Scientist: The target is the ribonuclease VapC, with this sequence: MVIDTSSLICILLGEPEAEQYAQRLAESEINVMSAVTWLETLLVITARRGDVGRESLAELLDLVGIVIVPVDAELAQIAYRAWLTYGKGRHPAGLNFGDCFSYALAKHRHEPLLFKGNDFSQTDILMTS

The starting design is a 63-residue minibinder: MIREEVRKLFKLAKKNAKLAIKIGKKLAKKVGPNSKDYKLIQLFIFIVRRFYGVDDDDDDDDD

Folding the sequences together gives this model.
């Protein structure tokens, strides 16, 4: 299962949906995210919670066993095509820079994406639920 | 199923986070660290400690 920033931030901040994302993470034996997604999550949680947020993210990644996948030119090219199709200012899905890499990794691996919100639901991505 | 028990613990945590964590820790010990349910319970404890104002210093009774 591929993990988007939005689902991890939901857990880190204890948002109402955190329970359902925790259940899906516990059920999945293999959880991955791209290095770009990992950086985006670091930036968001550090901006919200400082070093405590950064440490909480590291603990969460270790607890779940999330594998960070490197980004190569092939994955970046898939992310570019995702932006052409679903990108902000081009499609109602409005995928931003980080969203395109979560989408690209899920498409490349033929795996569902774990996310919060409506953006990816307006794409052709496989959902976990 | 452990999902239903954890769901009930999330509801309890909104009213009494320290009690919910205490029950969660006992449940984790019962299922053991090799159980698939252990990860879900540890994620529950992680979320409740961070969100409901139970900081790391107050919840070390089992350590």
């Amino acid at each position: 299962m591929v993990i988007d920033t939005s689902s991890l931030i939901c857990i880190l901040l204890g948002e109402p949906e955190a329970e359902q994302y925790a259940q899906r993470l516990a059920e999945s034996e293999i959880n991955v995210m791209s290095a770009v997604t990992w950086l985006e999550t670091l930036l968001v949680i550090t901006a919200r919670r400082g070093d405590v947020g950064r440490e909480s993210l590291a603990e969460l990644l270790d607890l779940v066993g999330i594998v960070i996948v490197p980004v190569d030119a092939e994955l970046a090219q898939i992310a570019y095509r995702a932006w052409l199709t679903y990108g902000k200012g081009r499609h109602p899905a409005g995928l931003n820079f980080g969203d395109c890499f979560s989408y690209a990794l899920a498409k490349h691996r033929h795996e569902p994406l774990l996310f919060k919100g409506n953006d990816f639901s307006q794409t052709d991505i496989l959902m976990t639920s | 199923m452990i999902r239903e028990e954890v769901r009930k613990l999330f509801k309890l945590a909104k009213k009494n986070a320290k009690l919910a964590i205490k029950i969660g820790k006992k449940l984790a010990k019962k299922v053991g660290p090799n159980s698939k349910d252990y990860k879900l319970i540890q994620l529950f404890i992680f979320i409740v400690r961070r969100f409901y104002g139970v900081d790391d210093d107050d919840d070390d009774d089992d350590d």

What is the site like?

Colleague: It is mostly helical, with nonpolar target residues such as I11, L12, A22, L60, L63 and V64 alongside charged E19, E27, R49 and E59. Every structure and effect here comes from a computed prediction, not a measurement. The starting design, our current lead, has no reliable placement on the target, so its contacts are unknown.

Scientist: How would binding shift if the binder took on R7L in helix 1 and L43R in helix 3?

Colleague: It would likely weaken. The placement stays uncertain, so no contacts explain why.

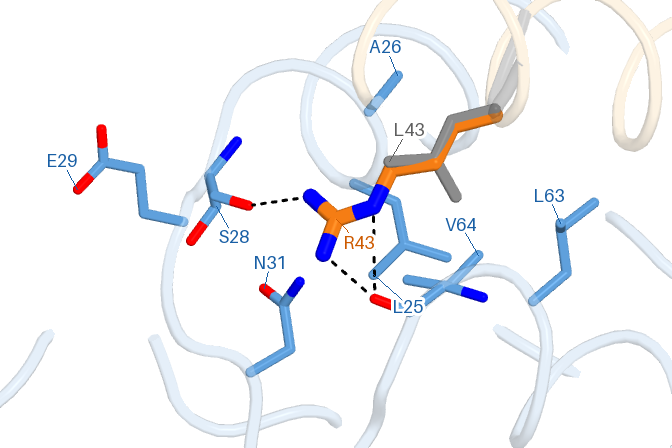
Binder L43R near target A26, L63 and V64, with the old binder overlaid on the new pose, the old side chain gray, the new one orange and target residues blue. The close-ups each come from a single predicted structure, whose polar contacts are dashed; a bond that most other predictions lack is treated as absent in the text.

Scientist: Does R3Y in helix 1, with K39F and L40M in helix 3, strengthen the binder's hold?

Colleague: No, predicted binding gets weaker. Two positive charges give way to aromatic rings, but there is no dependable pose to interpret.

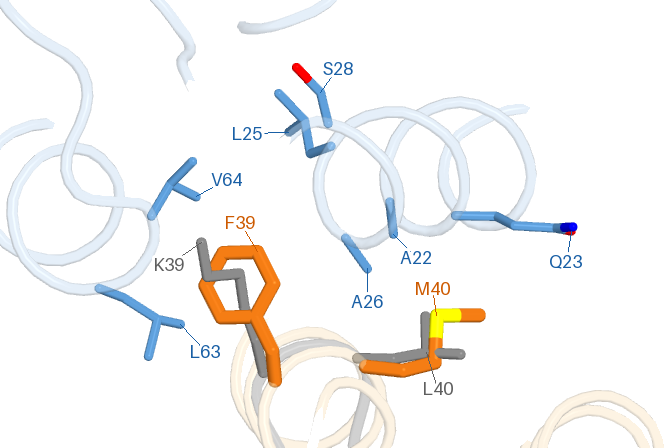
Binder K39F and L40M near target A22, Q23, A26 and V64.

Scientist: Is binding worse or better with K39M, L40Q and F46Y, all in helix 3?

Colleague: Worse, by prediction. The binder remains unsettled, and no single change can be blamed.

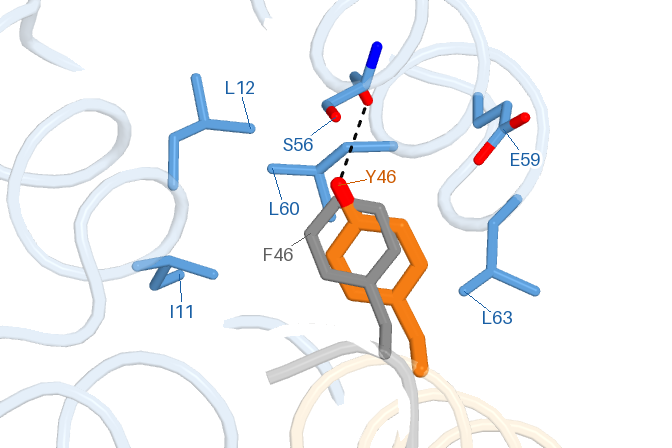
Binder F46Y near target I11, L12 and L60.

Scientist: How would binding shift with Q42I, I47M and R50Q along that helix?

Colleague: It would probably not shift. Contacts do appear: binder I42 meets target L63, M47 rests against target I11, A18 and A22, and Q50 hydrogen-bonds to target S56. Plausible contacts alone need not make a better design.

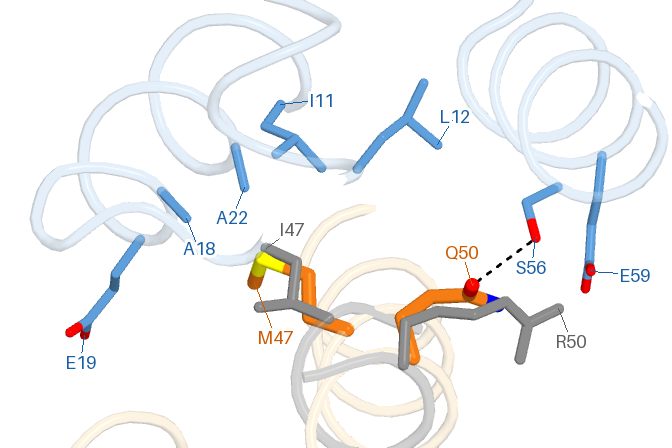
Binder I47M and R50Q near target I11, A18, A22 and S56.

Scientist: Does I47D alone strengthen the hold?

Colleague: No, binding is expected to weaken. A carboxylate may be costly to bury, though without a reliable pose that is conjecture.

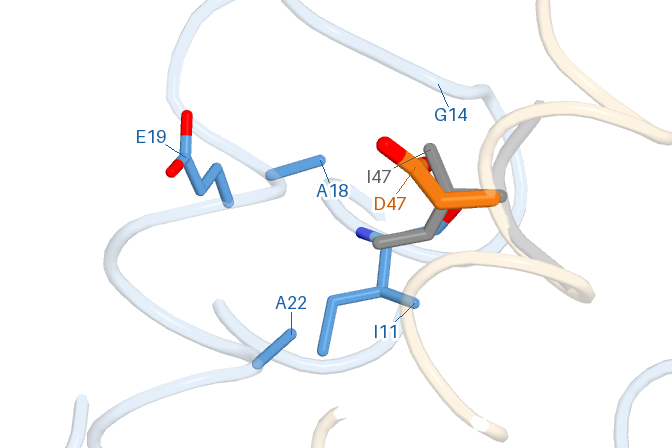
Binder I47D near target I11, A18 and E19.

Scientist: Is binding worse or better with F46T and I47Y?

Colleague: Predicted to be worse. The placement is too uncertain to give a reason, and the starting design remains the current lead.

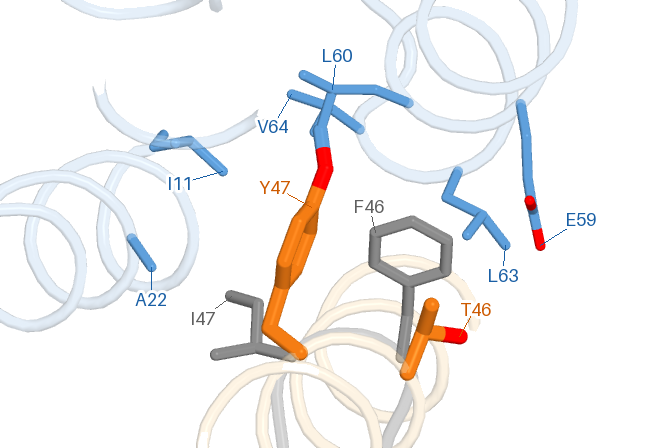
Binder F46T and I47Y near target I11, A22 and L60, with the old binder overlaid on the new pose.

Scientist: What would D56K, in the binder's acidic tail, do to binding?

Colleague: Probably very little. K56 forms a modelled salt bridge with target E59, but that brings no clear gain here, and the change is not kept.

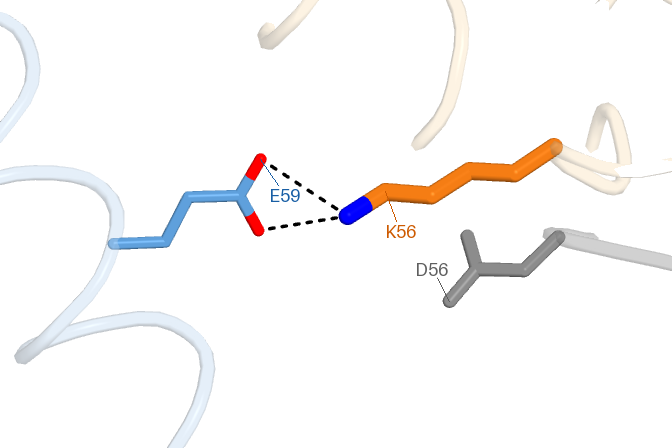
Binder D56K near target E59.

Scientist: Does F51R, in helix 3, strengthen the hold?

Colleague: Yes, predicted binding strengthens greatly. Binder R51 hydrogen-bonds to the backbone of target G14 and E15, lies against G14 and forms a salt bridge with E19. Arginine offers hydrogen-bond donors and a positive charge that phenylalanine lacks, which likely anchors the binder at this loop. This becomes the current lead.

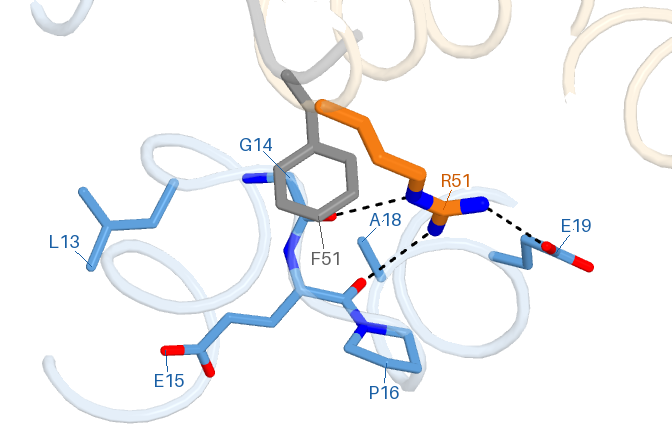
Binder F51R near target G14, E15 and E19.

Scientist: In that lead, binder K39 lies against target A26 and V64 and hydrogen-bonds to the V64 backbone. Is binding worse or better with K39N?

Colleague: Far worse, in the prediction. N39 only grazes target L63. Asparagine is probably too short to supply either lysine's packing or its reach to the backbone.

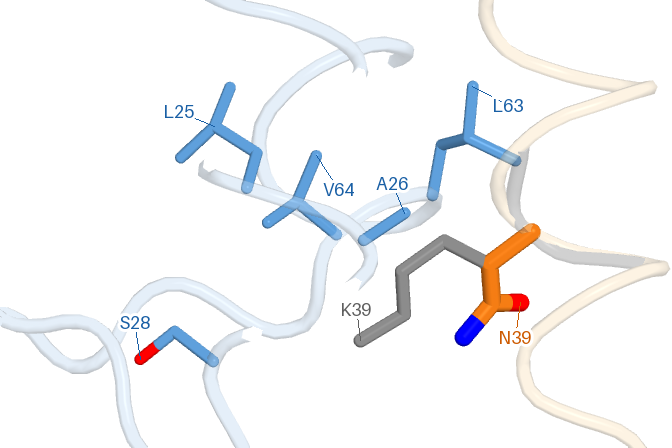
Binder K39N near target A26, L63 and V64.

Scientist: Binder R3 pairs with target E27, while F46 nestles among target I11, L12, S56, E59, L60 and L63. How would binding shift with R3Y and F46H?

Colleague: It would likely weaken sharply, and the binder no longer has a reliable placement. Losing the charge pair or putting a polar ring on a largely nonpolar patch could be responsible; this step cannot separate them.

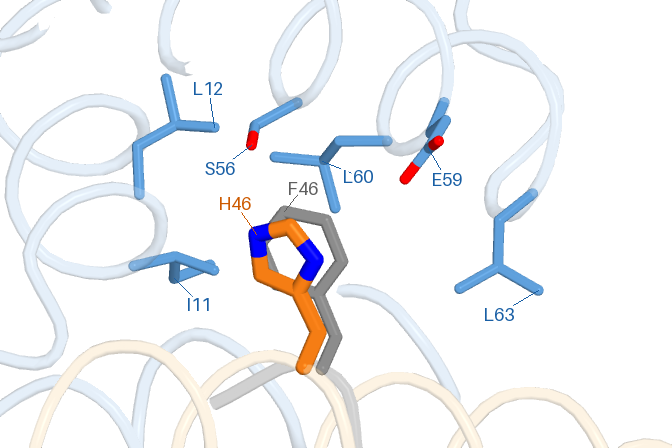
Binder F46H near target I11, L12, L60 and L63.

Scientist: Binder L43 touches target A22, L63 and V64. Does L43Y strengthen the hold?

Colleague: No, modelled binding gets weaker. Y43 keeps those neighbours and adds target L25 and A26, but binder K39 loses its packing against A26 and V64. The larger ring seems to crowd out a useful neighbour.

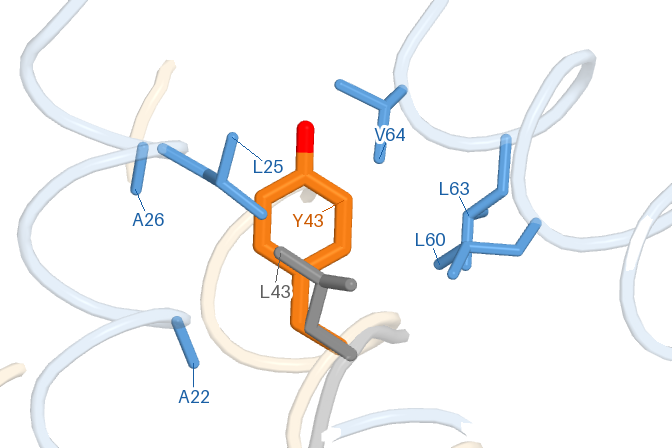
Binder L43Y near target A22, L25, A26 and V64.

Scientist: Is binding worse or better with F46V alone, replacing the ring that spans the patch around target L12 and L60?

Colleague: Worse, as computed. V46 just brushes target I11. Binder R50 also loses its salt bridge with target E59 and sits near the like-charged target R49. Valine is hydrophobic but apparently too small to fill the space.

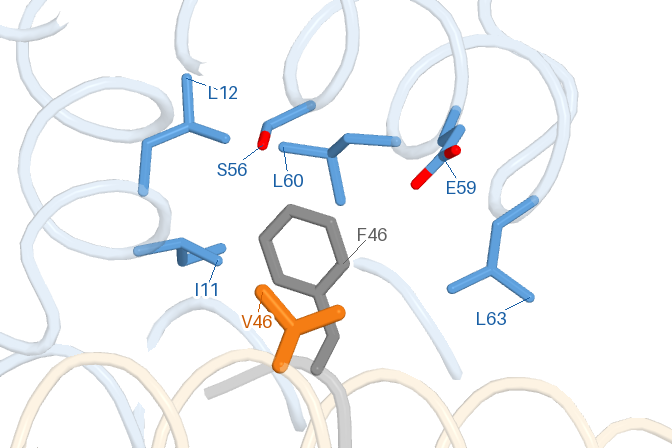
Binder F46V near target I11, L12, E59 and L60.

Scientist: In helix 3, binder K36 hardly reaches target A26, Q42 rests on target L63, and F46 fills its patch. How would binding shift with K36L, Q42R and F46L?

Colleague: It would likely fall a long way. L36 has no lasting contact, R42 still meets target L63, and L46 reaches only target E59 and L60. Binder R50 loses its bonds to target S56 and E59. Poorer filling at position 46 would fit the valine result, though the other changes may contribute.

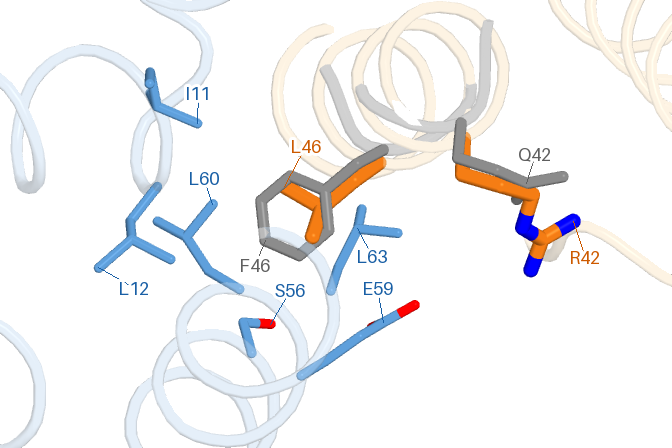
Binder F46L and Q42R near target E59, L60 and L63.

Scientist: Binder F10, in helix 1, leans on target E19, and R50 has those bonds to S56 and E59. Do F10Y and R50Q strengthen the hold?

Colleague: Yes, they strengthen predicted binding, and both join F51R in the current lead. Y10 stays against target E19, while Q50 settles on target L12. A neutral side chain may sit more comfortably near target R49, and tyrosine may suit the polar surroundings of E19. Neither change is isolated, so the credit stays with the pair.

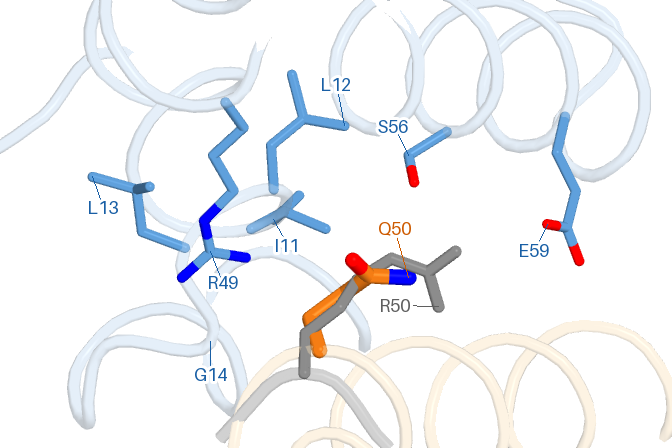
Binder R50Q near target L12, R49, S56 and E59.

Scientist: Binder F46 now touches target I11, L12, S56, E59 and L60. Is binding worse or better with F46R?

Colleague: Predicted to be much worse. R46 gains a salt bridge with target E59, but the binder's own R49 loses one to that residue. Binder Q50 and R51 also lose their packing against target L12 and G14, respectively. A charge pair seems a poor substitute for the ring's nonpolar contact.

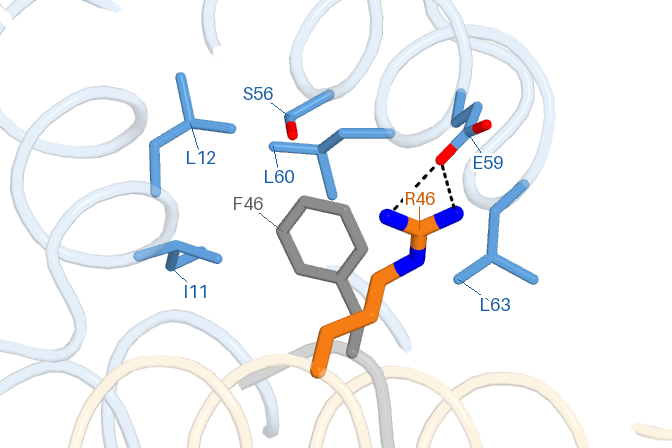
Binder F46R near target I11, L12, E59 and L60.

Scientist: Binder Y10 rests on target E19, L43 on A22, L63 and V64, and Q50 on L12. How would binding shift with Y10N, L43I and Q50E?

Colleague: It would likely weaken greatly. I43 keeps the same partners, and E50 keeps target L12 while adding a salt bridge to target R49 and a hydrogen bond to S56. Binder L40 also gains target A22. However, N10 scarcely reaches target E19, and binder R3 loses its bridge to target E27. Those losses, or isoleucine's different branching, may outweigh the gains.

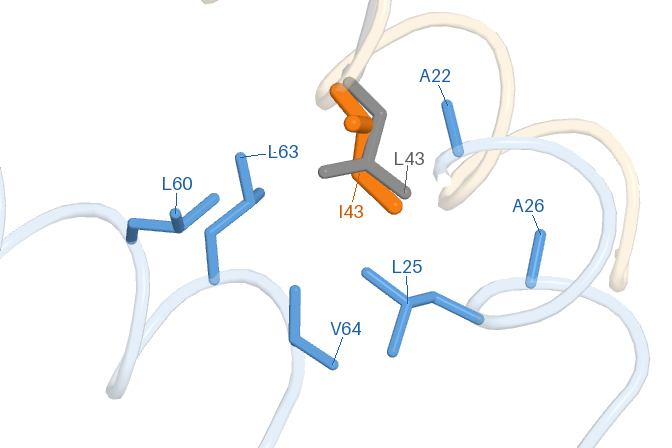
Binder L43I near target A22, L63 and V64.

Scientist: Binder R3 lies along target Q23 and pairs with E27, and I47 touches target A18. Do R3K and I47V strengthen the hold?

Colleague: No, predicted binding stays roughly where it was. Both new residues keep those contacts, and binder L43 adds target A26. Conserving the charge and the nonpolar character probably explains the tolerance. The current lead stands.

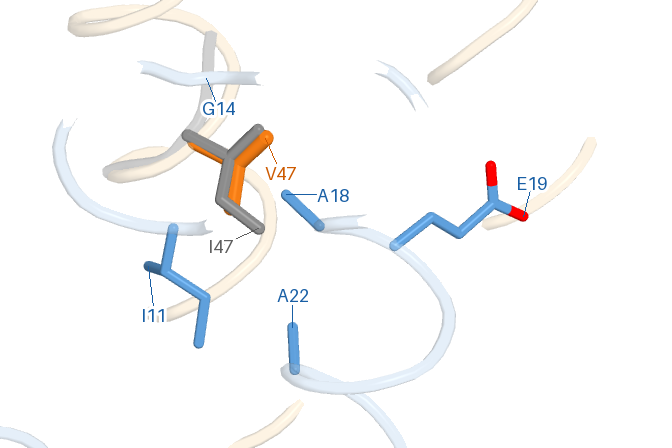
Binder I47V near target I11, A18 and A22.

Scientist: Binder M1 at the chain's start, R7 in helix 1 and D56 in the tail make no consistent contact with the target. Is binding worse or better with M1G, R7K and D56K?

Colleague: Better, by prediction, and all three are kept. G1 and K7 still have no stable contact, while K56 forms a salt bridge with target E59 and binder R49 loses its own. Less negative charge in the tail may suit this acidic surface. But D56K alone made no clear difference to the starting design, so either it depends on the changes kept since or the other two contribute.

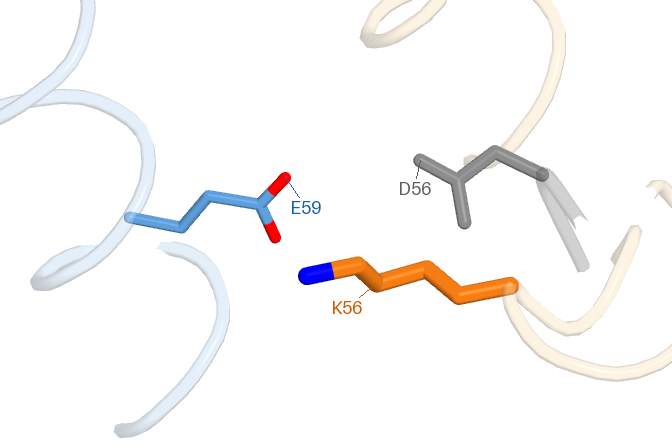
Binder D56K beside target E59.

Scientist: Which design is best overall?

Colleague: The one from that step, carrying M1G, R7K, F10Y, R50Q, F51R and D56K. It has a confidently modelled interface and is predicted to bind far better than the start. Its sequence is: GIREEVKKLYKLAKKNAKLAIKIGKKLAKKVGPNSKDYKLIQLFIFIVRQRYGVDKDDDDDDD

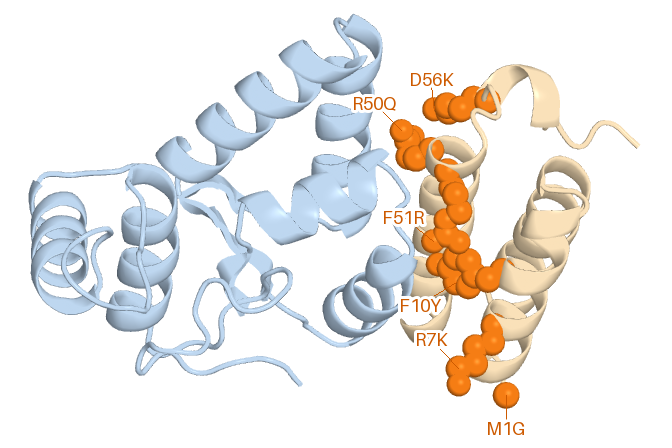
The whole final complex, with the target pale blue, the binder pale orange and side chains that differ from the start as orange spheres.

Scientist: What does this target want from a binder?

Colleague: The predictions favor a helix with a nonpolar middle and a long, positive side chain toward each end. On helix 3, binder R51 engages the target's G14 and E15 backbone and E19, while binder K39 reaches the target's V64 backbone. Between them, phenylalanine at 46 covers target I11, L12 and L60, and leucine at 43 fits against target A22, L63 and V64. Binder L40, Q42 and I47 extend the packing, with valine apparently tolerated at 47.

Around that core, they favor a positive residue at binder position 3 facing target E27. Tyrosine at 10 lies against target E19, glutamine at 50 touches target L12 and hydrogen-bonds to target R49, and lysine at 56 pairs with target E59, though these three were favored only in combinations.

They argue against shortening binder K39, putting a bulky ring at 43, or making 46 smaller, polar or charged. An added contact or salt bridge is not enough by itself, particularly when it costs packing in the core.